Mutating a minibinder against the ribosomal silencing factor RsfS

The target, RsfS from Ignavibacteria: MDSKLFAEKIANLVFNKKGYDVKIIDLKNLASFADYFVICSADSDTQVKAIADEIDDKLRDEGIKCWHKEGYTALQWVLLDYVDVVVHVFRKEAREFYNLEKLWGDAPGWVVEDPALKKAEPQKEVKIKETSSTKTRTTTRRKSSKS

The starting binder, 67 residues long: MSYAKYYIKIIYRLLKKQAKKLPKAMIDELDEIYDIVNDDDIDDDDIEKLFKEMKDLLKDVRAYLKQ

Predicted complex (target, then binder):
């Protein structure tokens, strides 16, 4: 199965358990640990587990085994590693704290919409504006050398 | 604290996926951070230092793999 289609398949499984803010990060043109990350949010520990289990169970029914799982003890951040695709299921607060997306901010990424909502979504082109993406020369440069 | 320790454990697993492509020095540093963070006697100040070290190592690994 193509890894992009696989990532999108996983992203859509998230919606079965009401996961939200589903993003795919394309890592294929970077030296990276997978072809794609799938990242999503949940509002409770129980929901984190429900999403992770839905993904695991549905893929296992298709003969697709998860290579590695991490995070089921705390249910703040569950990792499901499918080799070419790595899934990150976060409690909302944990996602904000870890800010994993910033570490791969140089990679292309997109939001996956719930299919039940897509028929009503306006297809507006995203304008390139100087709002939040404008960089000023006055920003403090943080240069940290490793010691 | 659980957030910093949990980050270290997750990033360890991600970086180990690339162990065959990384220089031994990076693998040794990764394994050392993981071993120390799993010490039952580690305190929160040491965990915070390891958290910063793991963030730095992740950046170094990403830079190395881009070459």
């Amino acid at each position: 199965m193509d890894s992009k289609l696989f990532a999108e398949k996983i992203a859509n499984l998230v919606f079965n358990k009401k996961g939200y803010d589903v993003k795919i990060i394309d890592l294929k043109n970077l030296a990276s640990f997978a072809d794609y990350f799938v990242i999503c949010s949940a509002d409770s520990d129980t929901q984190v587990k429900a999403i992770a289990d839905e993904i695991d169970d549905k893929l296992r029914d298709e003969g697709i085994k998860c290579w590695h799982k991490e995070g089921y003890t705390a249910l703040q951040w569950v990792l499901l590693d499918y080799v070419d695709v790595v899934v990150h299921v976060f409690r909302k607060e944990a996602r904000e704290f870890y800010n994993l997306e910033k570490l791969w901010g140089d990679a292309p990424g997109w939001v996956v919409e719930d299919p039940a909502l897509k028929k009503a979504e306006p297809q507006k082109e995203v304008k390139i504006k100087e709002t939040s993406s404008t960089k000023t020369r006055t920003t403090t440069r943080r240069k940290s050398s490793k010691s | 604290m659980s957030y910093a320790k949990y980050y270290i454990k997750i990033i360890y697993r991600l970086l180990k996926k690339q162990a065959k492509k990384l220089p031994k020095a990076m693998i040794d540093e990764l394994d050392e951070i993981y071993d120390i963070v799993n010490d039952d006697d580690i305190d929160d100040d040491d965990i915070e230092k390891l958290f910063k070290e793991m963030k730095d190592l992740l950046k170094d690994v990403r830079a190395y793999l881009k070459q």

The site centres on target strands bearing exposed hydrophobic residues, Trp77 and Leu79, bordered by His68, Glu70 and Asp81. Around them lie a loop carrying Phe33 and a helical region that runs through Phe97, Tyr98, Leu103 and Trp104 toward Asp106. The binder lays its first helix across the strands, while its third reaches Phe33 and Asp106.

All structures and binding effects here are predicted by computation, and none is measured. Each mutant is compared with the parent sequence, meaning the best design up to that point.

1. With methionine in place of Arg62 and tryptophan in place of Lys66, predicted binding is reduced. In the parent sequence these third-helix residues form salt bridges with the target's Asp106, and Arg62 also hydrogen bonds to the backbone of target Leu103. The mutant cannot be placed reliably on the target. Losing the positive charges is a plausible cause, though the two mutations cannot be judged separately.

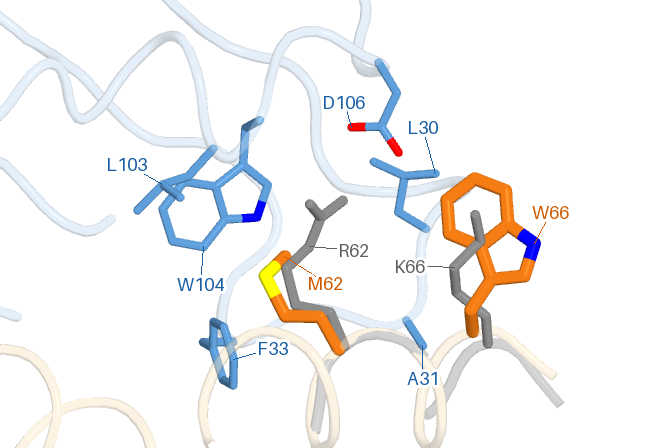
Met62 and Trp66, laid onto the parent's pose near target Leu103, Trp104 and Asp106, with old side chains gray, new ones orange and target residues blue. Dashes in these pictures mark polar contacts in a single prediction; the text counts only contacts that most of the models share.

2. Tyrosine in place of Arg13, in the first helix, improves predicted binding. The arginine hydrogen bonds to target His68 and pairs with Glu70. The tyrosine rests on His68, Leu79 and Asp81 and hydrogen bonds to Asp81, while the binder's Lys9 takes over the salt bridge to Glu70. A ring tipped with a hydroxyl seems well suited to a spot where hydrophobic surface meets an acid. This mutant becomes the parent sequence.

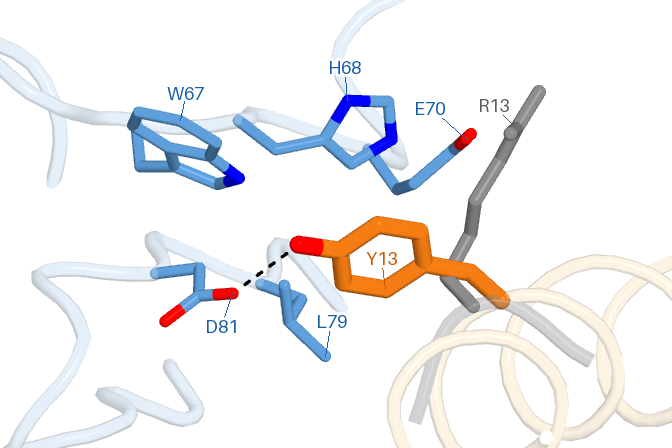
Tyrosine in place of Arg13, with target His68, Glu70, Leu79 and Asp81.

3. Methionine in place of Phe51 leaves predicted binding essentially unchanged. Either side chain reaches from the third helix to the target's Phe97, so this contact apparently does not require an aromatic ring. Phe51 stays.

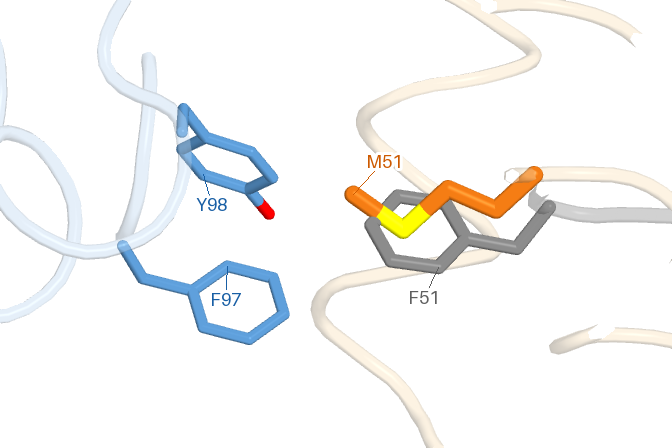
Methionine in place of Phe51, beside target Phe97 and Tyr98.

4. The mutant with asparagine in place of Ile10 is expected to be a stronger binder. The isoleucine lies against target Glu70 and Trp77. The asparagine still touches Trp77 and adds a hydrogen bond to its backbone, while the binder's Tyr6 gives up its bonds to the backbone of target Gly71 and Trp77. An amide can satisfy a strand's exposed backbone groups as a hydrocarbon cannot, which may explain the gain. Asn10 is carried forward.

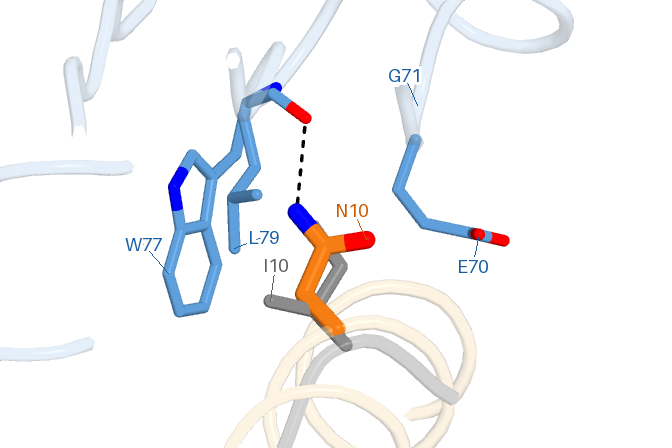
Asparagine in place of Ile10, among target Glu70, Gly71, Trp77 and Leu79.

5. Leucine in place of Ile11, together with tryptophan in place of Leu14, sharply reduces predicted binding. In the parent sequence Ile11 touches the target's Trp77, and Leu14 sits against Phe33 and Leu79. No dependable binding mode emerges for the mutant. A bulky indole may crowd the middle of the interface, but the mutation at position 11 could also contribute.

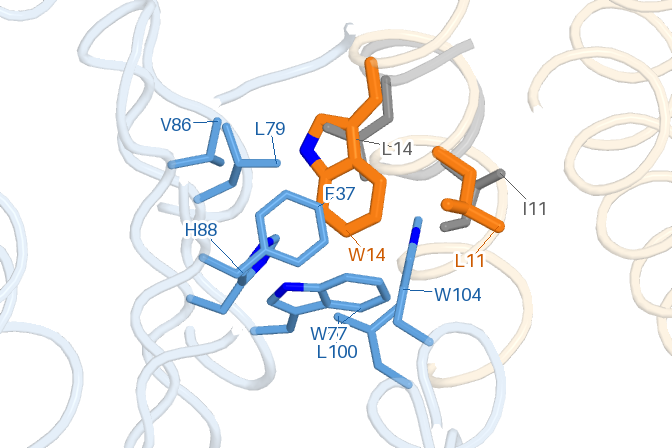
Leu11 and Trp14 in place of Ile11 and Leu14, near target Phe37, Trp77, Leu79 and Val86.

6. Glutamine in place of Tyr13 is expected to give a weaker binder. It hydrogen bonds to target His68 and touches Glu70, but loses the tyrosine's hold on Leu79 and Asp81. New contacts from the binder's Leu14 to target Phe37, Val86 and His88 do not make up the difference. Arginine and glutamine both bond to His68 and both trail tyrosine, which suggests that reaching Leu79 and Asp81 matters more.

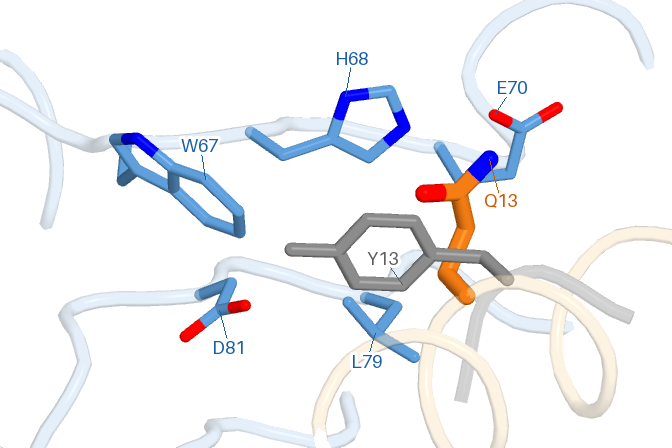
Glutamine in place of Tyr13, with target His68, Glu70, Leu79 and Asp81.

7. With aspartate in place of Gln18 and proline in place of Leu58, predicted binding is reduced. Asp18 keeps the glutamine's contact with target Phe33 and adds hydrogen bonds to Ser32 and the Phe33 backbone. Pro58 touches target Leu103, as the leucine does. However, the binder's Leu15 leaves Phe33, and its Lys17 stops bonding to that residue's backbone. Proline lacks the amide hydrogen that a helix relies on and may disturb the third helix, although neither mutation is tested alone.

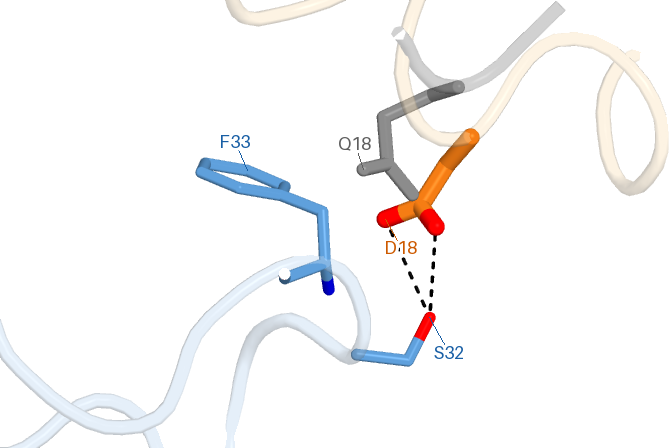
Aspartate in place of Gln18, beside target Ser32 and Phe33.

8. A mutant with methionine in place of both Asn10 and Leu15 is expected to be a weaker binder. Met10 spreads over target Glu70, Trp77 and Leu79 but lacks the asparagine's bond to the Trp77 backbone, which passes back to the binder's Tyr6. Met15 meets target Phe33 just as the leucine does. The result fits a preference for an amide at position 10, without ruling out a cost at position 15.

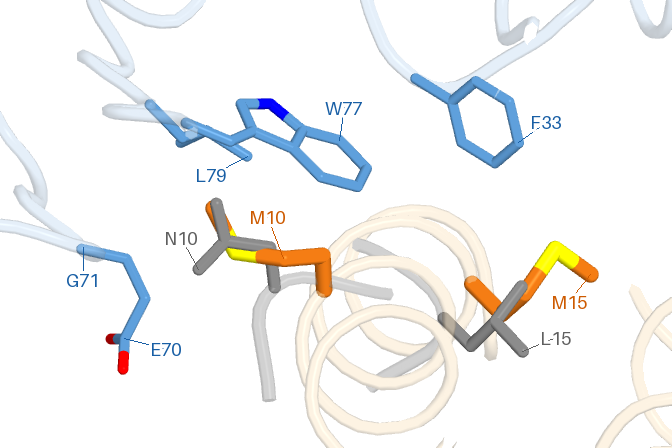
Methionines in place of Asn10 and Leu15, with target Phe33, Glu70, Trp77 and Leu79.

9. Phenylalanine in place of Leu15, combined with alanine in place of Leu65, reduces predicted binding. Both leucines lie on the target's Phe33. Phe15 keeps that contact, but the short Ala65 only grazes target Leu30 and Ala31. At the other end of the interface, the binder's Tyr3 slips off target Ala94 and Phe97. Thinner hydrophobic packing may be responsible, with the share of each mutation unknown.

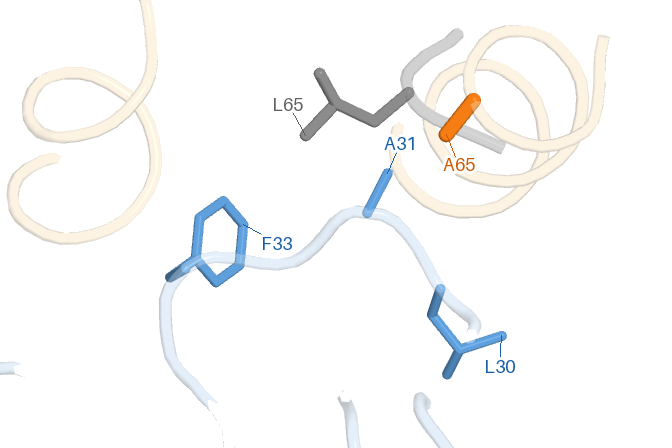
Alanine in place of Leu65, near target Leu30, Ala31 and Phe33.

10. With leucine in place of Asn10 and tyrosine in place of Leu15, predicted binding is greatly reduced. The mutant's position on the target is too uncertain for contacts to be read. Leucine cannot reproduce the asparagine's hydrogen bond to the backbone of target Trp77, and tyrosine brings a larger, more polar group to the leucine's spot beside target Phe33. Either could be costly.

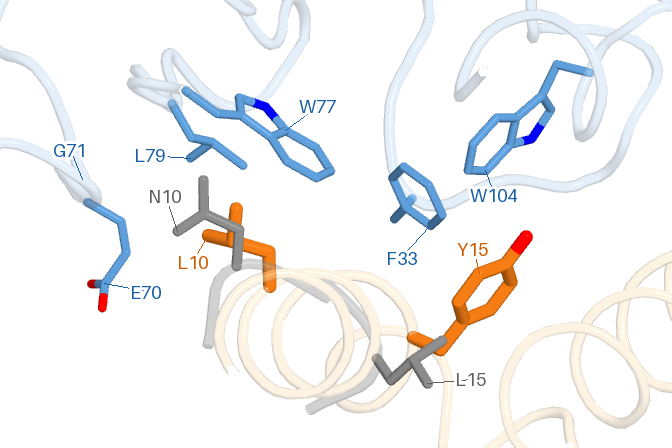
Leu10 and Tyr15 in place of Asn10 and Leu15, with target Phe33, Trp77 and Leu79.

11. Isoleucine in place of both Tyr6 and Leu15 is expected to make a much stronger binder. Ile6 keeps the tyrosine's contacts with target Ala74 and Gln76 and adds Trp77. Ile15 only brushes target Phe33, less than the leucine does, while the binder's Val61 settles against that ring. With Asn10 bonding to the strand, a compact side chain may fit position 6 better. Still, these modest shifts do not fully explain so large a gain, and the credit belongs to the pair. Both mutations enter the parent sequence.

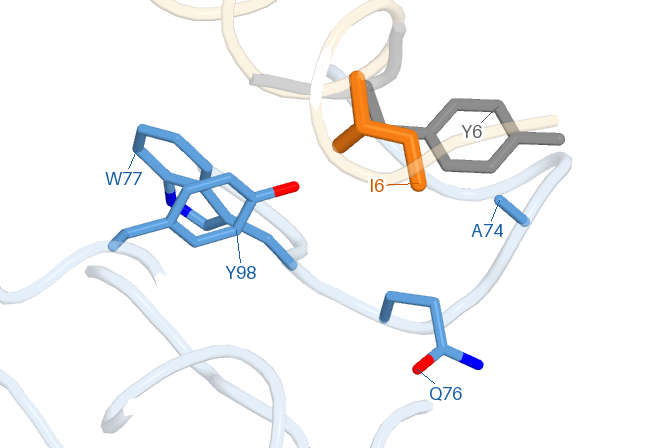
Isoleucine in place of Tyr6, with target Ala74, Gln76, Trp77 and Tyr98.

12. Predicted binding is about the same with tyrosine in place of Ala4. The alanine has no lasting contact with the target, whereas the tyrosine reaches Phe97. The binder's Tyr3 and Phe51 already touch that ring, so further cover may add little. Ala4 is retained.

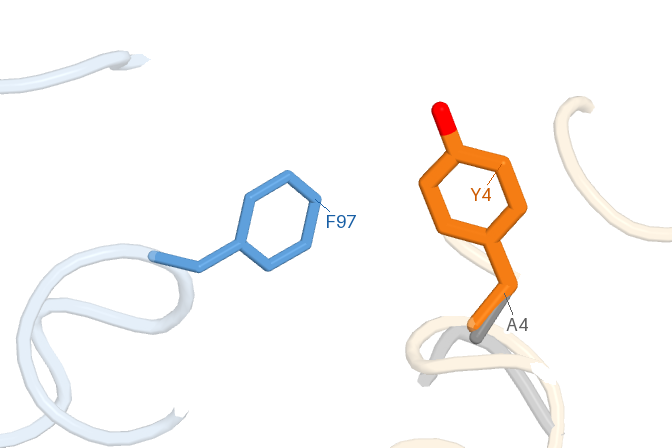
Tyrosine in place of Ala4 near target Phe97, with the old binder laid onto the new pose.

13. Methionine in place of Tyr3 makes no appreciable difference to predicted binding. It keeps the contacts with target Gln76, Ala94, Phe97 and Tyr98, although Glu93 is lost and the binder's Ile6 leaves target Trp77. The hydrogen bond to Tyr98 survives because it comes from the binder's backbone. A long hydrophobic side chain seems sufficient here, and the parent sequence stands.

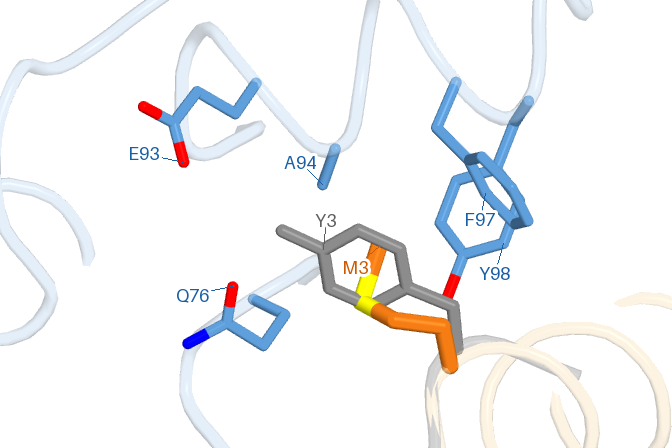
Methionine in place of Tyr3, among target Gln76, Glu93, Ala94, Phe97 and Tyr98.

14. With phenylalanine in place of Tyr7, predicted binding is effectively unchanged. Both rings lie against target Trp77 and Tyr98, and phenylalanine also reaches Leu103, as the binder's Leu58 and Arg62 shift their packing away from it. The tyrosine hydroxyl makes no hydrogen bond to the target, which probably explains why it is dispensable. The mutation is not adopted.

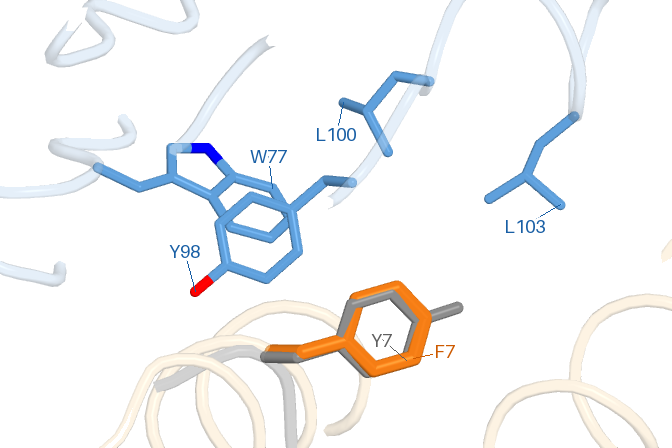
Phenylalanine in place of Tyr7, with target Trp77, Tyr98, Leu100 and Leu103.

15. The mutant with methionine in place of Ile11 is expected to bind about as well as the parent sequence. Isoleucine rests on target Trp77, while methionine makes only glancing contact with Trp77 and Leu100, and the binder's Val61 leaves target Phe33. Close packing at position 11 therefore seems not to be essential. Ile11 remains.

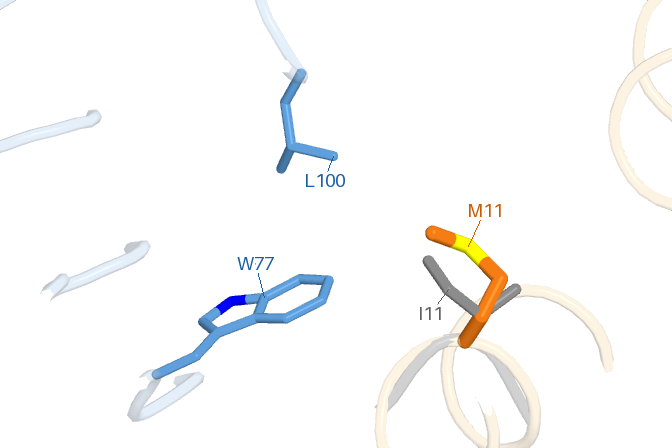
Methionine in place of Ile11, near target Trp77 and Leu100.

16. Tyrosine in place of Lys17 reduces predicted binding. The lysine forms a salt bridge with target Asp81 and hydrogen bonds to the backbone of Phe33 and Val83. The tyrosine finds no stable partner, and the binder's Gln18, Leu58 and Val61 all come off target Phe33. A flexible chain ending in a positive charge can serve an acid and backbone carbonyls at once, which a rigid, neutral ring is unlikely to match. Lys17 is kept.

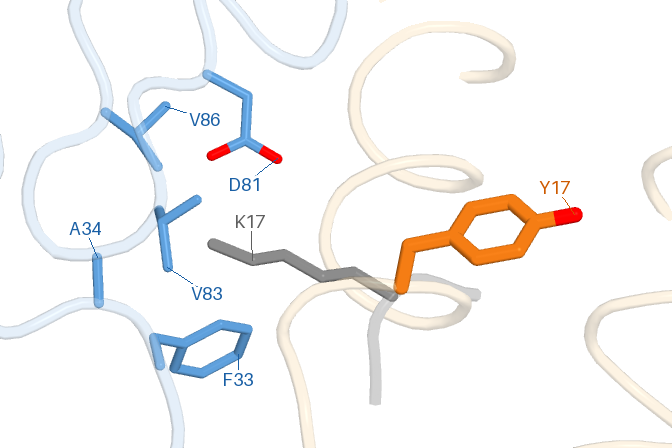
Tyrosine in place of Lys17, with target Phe33, Asp81 and Val83.

The best design overall is mutant 11, which differs from the start at Ile6, Asn10, Tyr13 and Ile15. It is expected to be a much stronger binder than the starting design, and its interface is modelled with confidence.

Its sequence: MSYAKIYIKNIYYLIKKQAKKLPKAMIDELDEIYDIVNDDDIDDDDIEKLFKEMKDLLKDVRAYLKQ

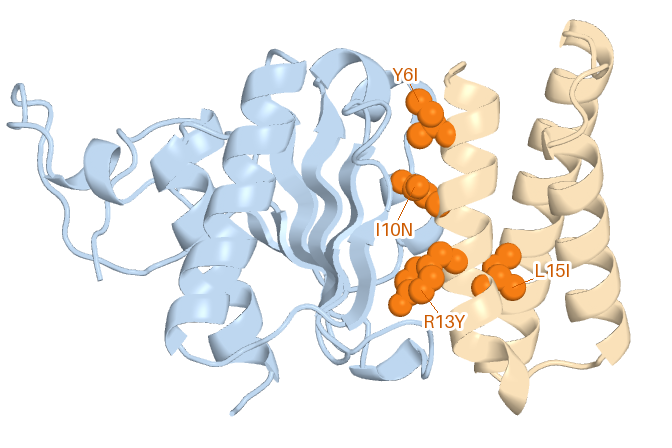
The final complex, with the target pale blue, the binder pale orange and the side chains that differ from the start as orange spheres.

Against RsfS, the predictions favor a first helix that combines hydrophobic packing with well-placed polar groups. Single mutations support asparagine at binder position 10 for the backbone of target Trp77, tyrosine at 13 for Leu79 and Asp81, and lysine at 17 for Asp81 and the nearby backbone. Isoleucines at 6 and 15 are favored as a pair. Binder positions 3, 7, 11 and 51 cover the target's Trp77, Phe97 and Tyr98, and each tolerates the alternative hydrophobic residue tried there alone.

Paired mutations give less certain guidance. They favor keeping leucine at binder positions 14, 58 and 65, around the target's Phe33 loop, and positive charges at 62 and 66, facing Asp106. On the same evidence, the predictions argue against large rings at 14 or 15, methionine or leucine at 10, and proline within the third helix.